Mutating a minibinder against a DUF2190 domain-containing protein

The target was a DUF2190 domain-containing protein from Eubacteriales.

Target sequence: MAITKITPVKMADVNEISAAVAFTAATAAADGFSIPMQEQDAKTVLLFQNTDTAAAHSAVVKKGNGIQGVVDLATGDIAASAIVAMTLDSGAFKNVTGENKGCAVVVPDDVKLKAAVVVLP

Starting minibinder sequence: SVEEKVDIPLEFFRYVTGSEEKKQKIRRMVYESSMEELKEYIRSLNLSEEMKGISIAMLNLIRKIMNQ

All structures and changes in binding described here were predicted computationally, and none was confirmed by measurement.

Carrying L61I, the binder was predicted to attach to the target far less firmly than the starting design, which served as the baseline. L61, on binder helix 4, lay against target V45 and A85, whereas the variant could not be placed reliably. Isoleucine is the same size but branches nearer the backbone, so shape probably mattered.

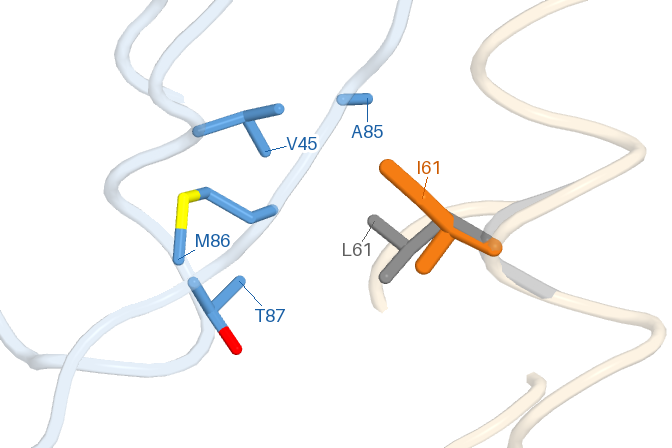
L61I laid onto the earlier pose, with the old side chain in gray, the new one in orange and target V45, A85, M86 and T87 in blue. In every panel, a dashed line is a polar contact in that particular model; only those that persist from model to model count as bonds in the text.

The mutation I54W sharply lowered the computed affinity. I54, also on helix 4, nestled among target V21, F23, L47 and I83, and with tryptophan no convincing complex emerged. The indole was presumably too bulky for that hydrophobic patch.

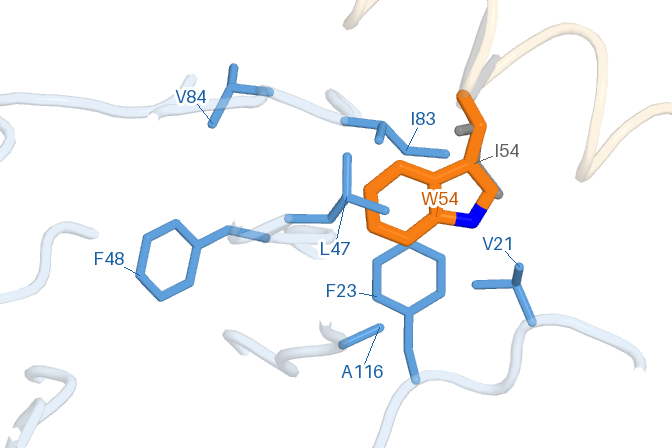
I54W laid onto the earlier pose, near target V21, F23, L47 and I83.

In silico, E50V greatly reduced affinity for the target. The helix 4 glutamate had rested against target F23, but the variant's position was uncertain. Although valine might seem a natural partner for an aromatic ring, it lacks glutamate's reach and charge, and either could have mattered.

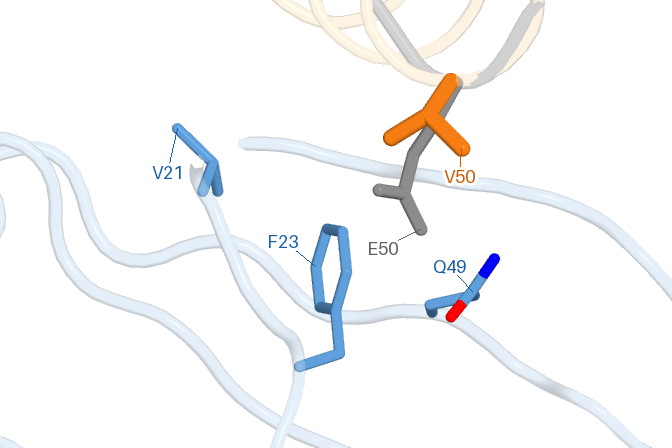
E50V laid onto the earlier pose, near target V21, F23 and Q49.

For the binder carrying A57I, modelled association was strongly disfavored relative to the baseline. A57 presented just a methyl group from helix 4 to target I83 and V84. No dependable pose was found with isoleucine, perhaps because the helix ran too close to that strand to admit it.

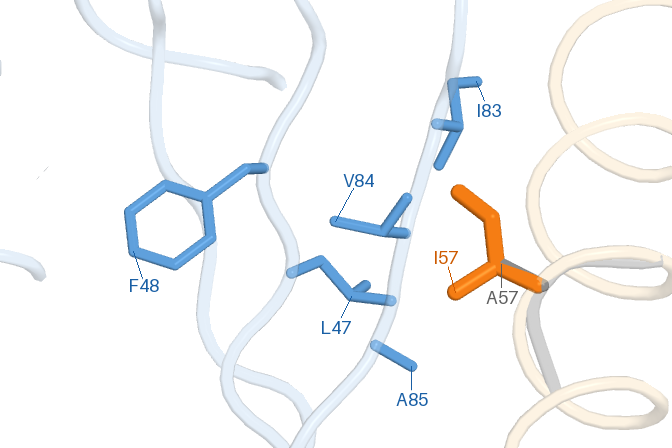
A57I laid onto the earlier pose, near target L47, I83, V84 and A85.

The binder with L61G was expected to bind far less avidly than the baseline, and its placement was unresolved. Glycine removed the side chain that had met target V45 and A85, and may also have loosened the helix.

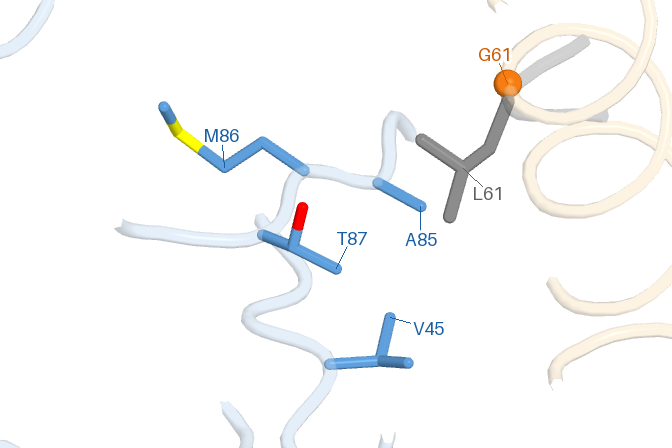
L61G laid onto the earlier pose, near target V45, A85, M86 and T87.

Carrying M58F, the binder was predicted to attach much more firmly. Methionine at this helix 4 position had reached only target V45, while phenylalanine kept that contact and added L47, V118 and L120. The broad, rigid ring seemed to cover a hydrophobic surface that the slimmer chain had left underused. This variant became the baseline.

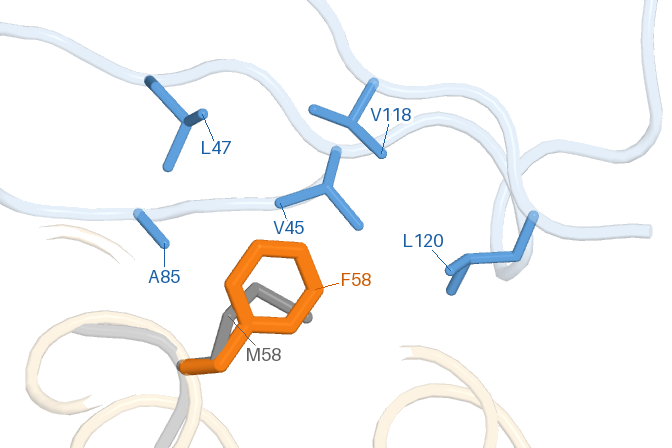
M58F with target V45, L47, A85, V118 and L120.

On that background, A57M cut the computed affinity severely. Alanine's fit against target I83 and V84 gave way to an ill-defined complex. Methionine is flexible and unbranched, which suggested that size, more than branching, had also been the trouble with isoleucine.

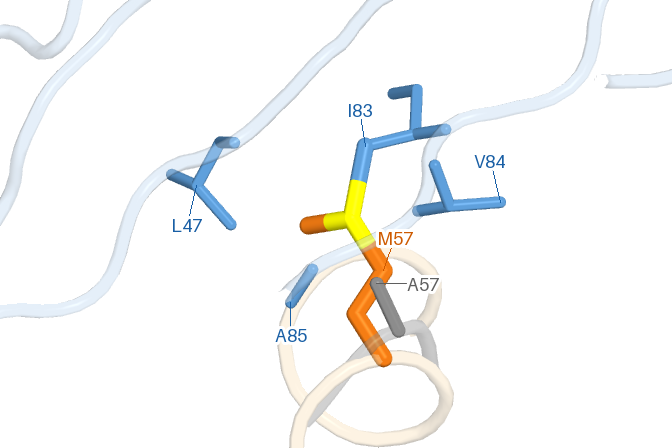
A57M with target L47, I83, V84 and A85.

In silico, A57F lowered affinity by a wide margin and left no trustworthy pose. A ring apparently could not fit where alanine met target I83 and V84, even though one had helped at the very next binder position.

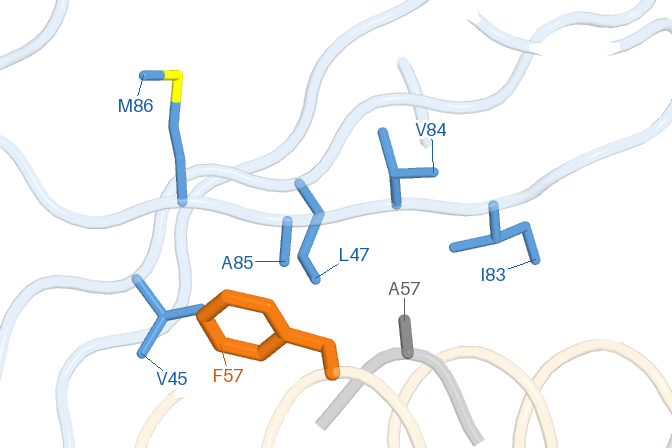
A57F with target V45, L47 and I83 through M86.

With L61A, predicted association was heavily disfavored relative to the baseline, and the binder could not be positioned with confidence. Alanine suits a helix well, so the likelier cost was losing leucine's reach to target V45 and A85.

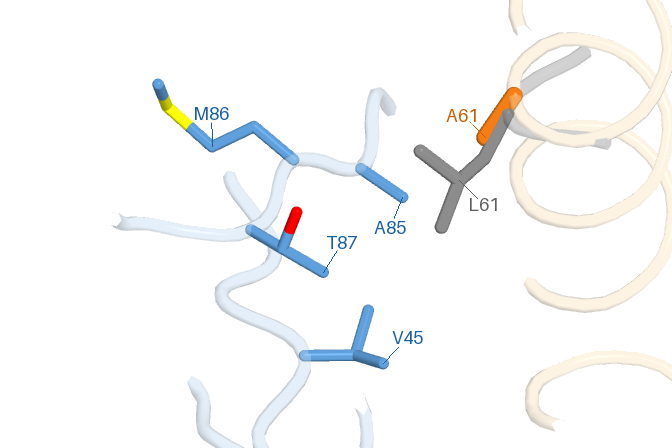
L61A laid onto the earlier pose, near target V45, A85, M86 and T87.

The binder with E50W was expected to bind much less avidly than the baseline. Tryptophan might in principle have stacked on target F23, which glutamate had touched, but no credible arrangement appeared. A large aromatic seemed no better a substitute for the acid than valine had been.

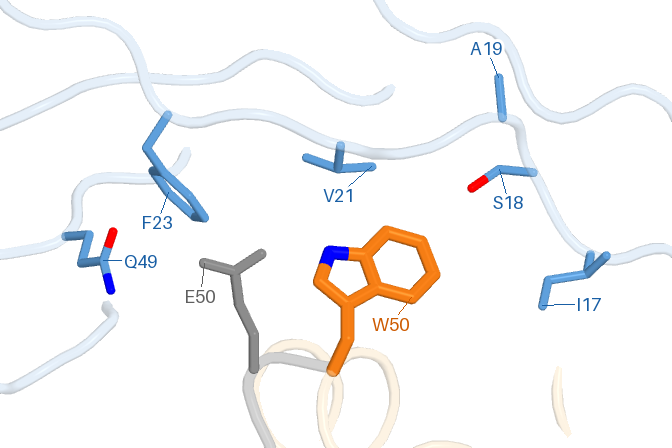
E50W with target I17, V21, F23 and Q49.

Carrying F58Y, the binder was predicted to hold the target far less firmly. F58 had sat against target V45, L47, V118 and L120, whereas the tyrosine variant had no well-defined pose. Its hydroxyl would probably have been crowded among nonpolar side chains without a hydrogen-bond partner.

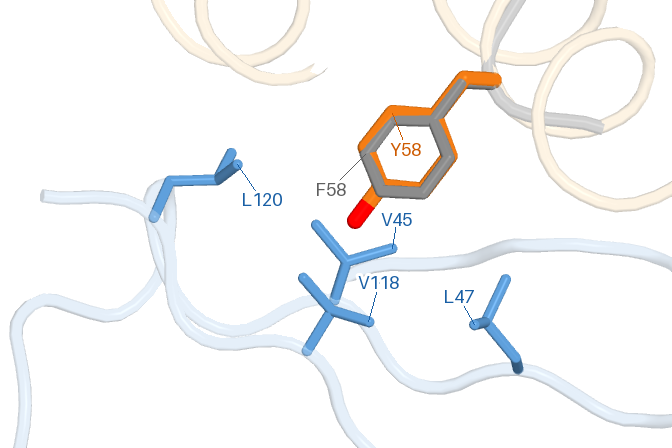
F58Y laid onto the earlier pose, near target V45, L47, V118 and L120.

The effect of M51F was a steep fall in computed affinity. M51, on helix 4, only grazed target V21. Phenylalanine made fuller contact there, but binder E50 lost its contact with target F23. The ring may have gained its local packing by disturbing the neighboring fit.

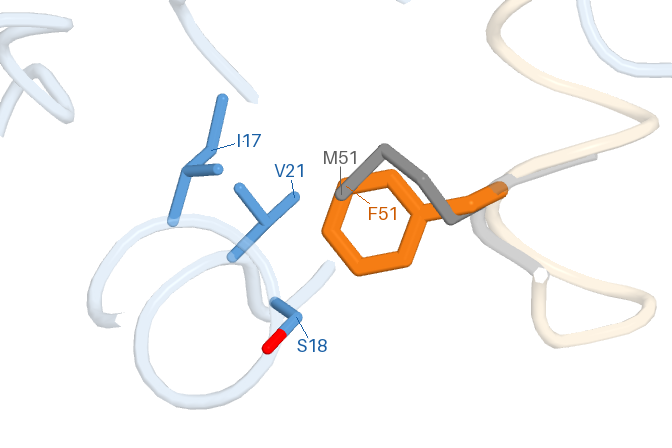
M51F with target I17, S18 and V21.

In silico, F58I weakened binding greatly. In place of the ring's contacts with target V45, L47, V118 and L120, isoleucine merely brushed A85. It appeared too short to span the patch, so hydrophobicity alone did not seem sufficient.

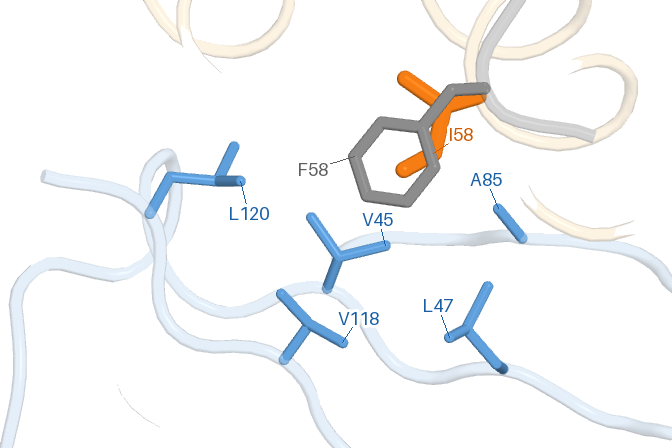
F58I with target V45, L47, A85, V118 and L120.

For the E50S variant, modelled association was much less favorable than for the baseline, with no reliable placement. Serine is polar but much shorter than the glutamate that lay along target F23. Taken with valine and tryptophan, it pointed to a need for a long, slender chain with a polar or charged tip.

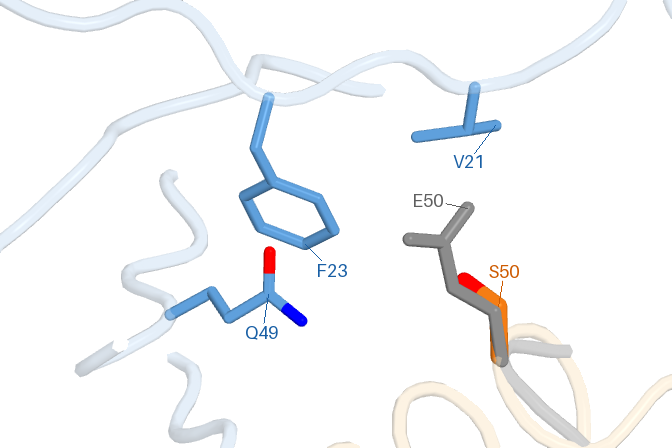
E50S with target V21, F23 and Q49.

The binder with L61Y was expected to bind far less avidly than the baseline. Its pose was too uncertain to show what replaced leucine's contacts with target V45 and A85. Smaller, differently branched and now larger residues had all fared badly, implying a site closely matched to leucine.

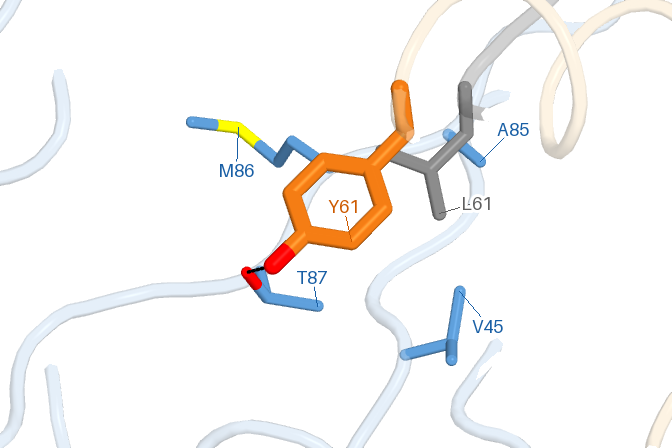
L61Y with target V45, A85, M86 and T87.

Carrying G53P, the binder was predicted to attach much more weakly. G53 only skimmed target I83, so there was little contact to lose, yet the variant gave no convincing complex. Proline lacks a backbone amide hydrogen and probably distorted helix 4 just ahead of binder I54.

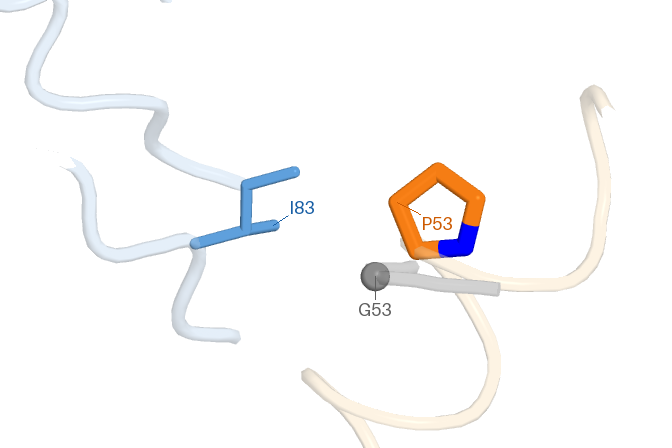
G53P with target I83.

The mutation P9K raised the computed affinity. P9, on binder helix 1, had made only glancing contact with target L120. Lysine lay against L120 and formed a hydrogen bond to the backbone of target A42. Elsewhere, binder I8 gained a contact with target L120, and binder L61 with target M86. The benefit could have come from these interactions, from relieving the helix of a proline, or both. P9K joined M58F in the baseline.

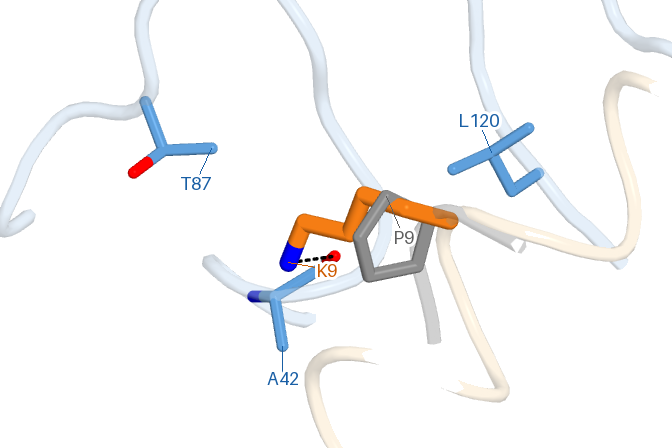
P9K with target A42, T87 and L120.

In silico, G53D left affinity about the same. Aspartate rested against target I83, which glycine had hardly reached, but a carboxylate presumably gained little from a nonpolar partner. The position seemed to have room for a side chain that left the backbone intact. The mutation was not carried forward.

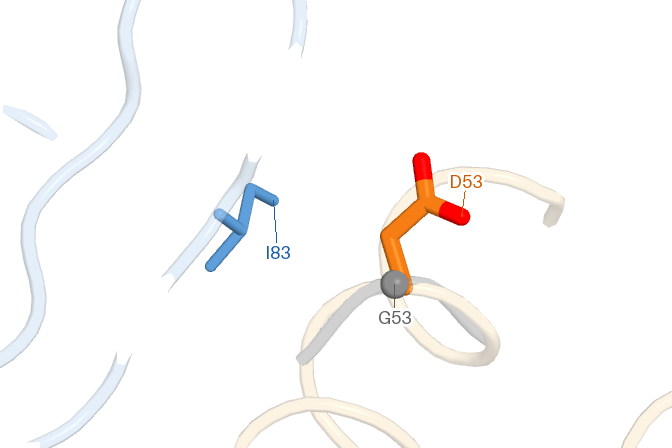
G53D with target I83.

For the binder carrying Y15N, predicted association was strongly disfavored relative to the baseline. Y15, on helix 1, lay against target M11 and P121. Asparagine kept the M11 contact and hydrogen-bonded to the backbone of target A12, but let go of P121. Binder E50 also lost both its contact with target F23 and a hydrogen bond it made to target Q49 in the baseline. The new bond evidently did not make up for these losses, and the ring may have helped seat the whole binder.

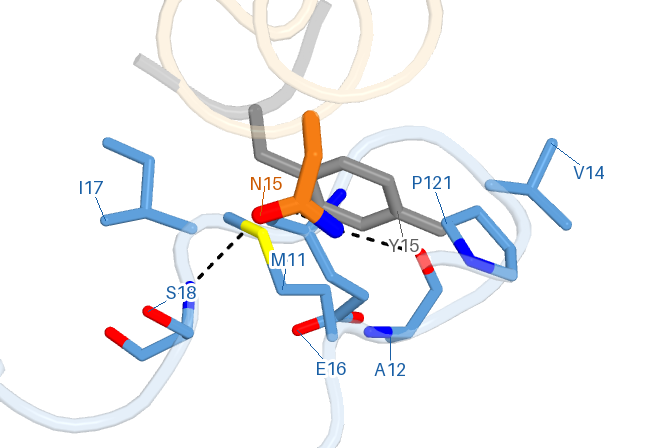
Y15N with target M11, A12, V14 and P121.

The best design overall carried M58F and P9K. It had a confidently modelled interface and was predicted to bind far better than the starting design.

Final sequence: SVEEKVDIKLEFFRYVTGSEEKKQKIRRMVYESSMEELKEYIRSLNLSEEMKGISIAFLNLIRKIMNQ

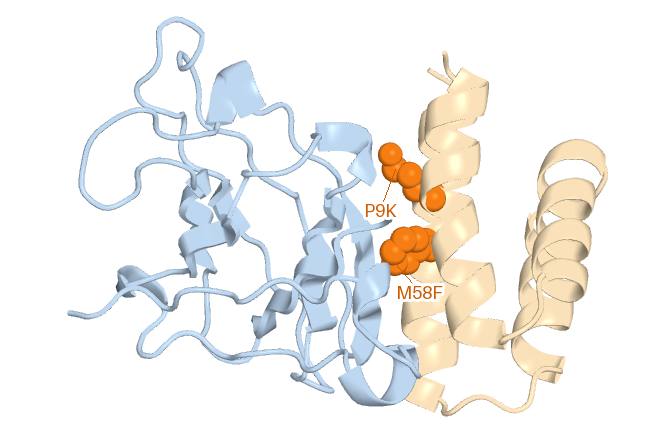
The whole final complex, with the target in pale blue, the binder in pale orange and the side chains introduced by P9K and M58F as orange spheres.

Against this target, the predictions favored a helix fitted closely to the hydrophobic strands and adjoining loops. On binder helix 4, that meant isoleucine at 54 against target V21, F23, L47 and I83, a small alanine at 57 against I83 and V84, a nonpolar phenylalanine ring at 58 over V45, L47 and L120, and leucine at 61 against V45, A85 and M86. Glutamate was preferred at binder position 50, where it could both lie along target F23 and hydrogen-bond to Q49. On helix 1, the models favored lysine over proline at 9, reaching the target's A42 backbone and L120, and tyrosine over asparagine at 15, against target M11 and P121. Binder I8 and E11 also made contacts but were never varied.

The predictions argued against extra bulk at binder positions 51, 54 and 57, a hydroxyl or a shorter aliphatic chain at 58, proline at 53, and every replacement tried at 50 and 61. An added contact did not by itself improve predicted binding, and the gains came where a side chain extended the interface while the main existing contacts stayed in place.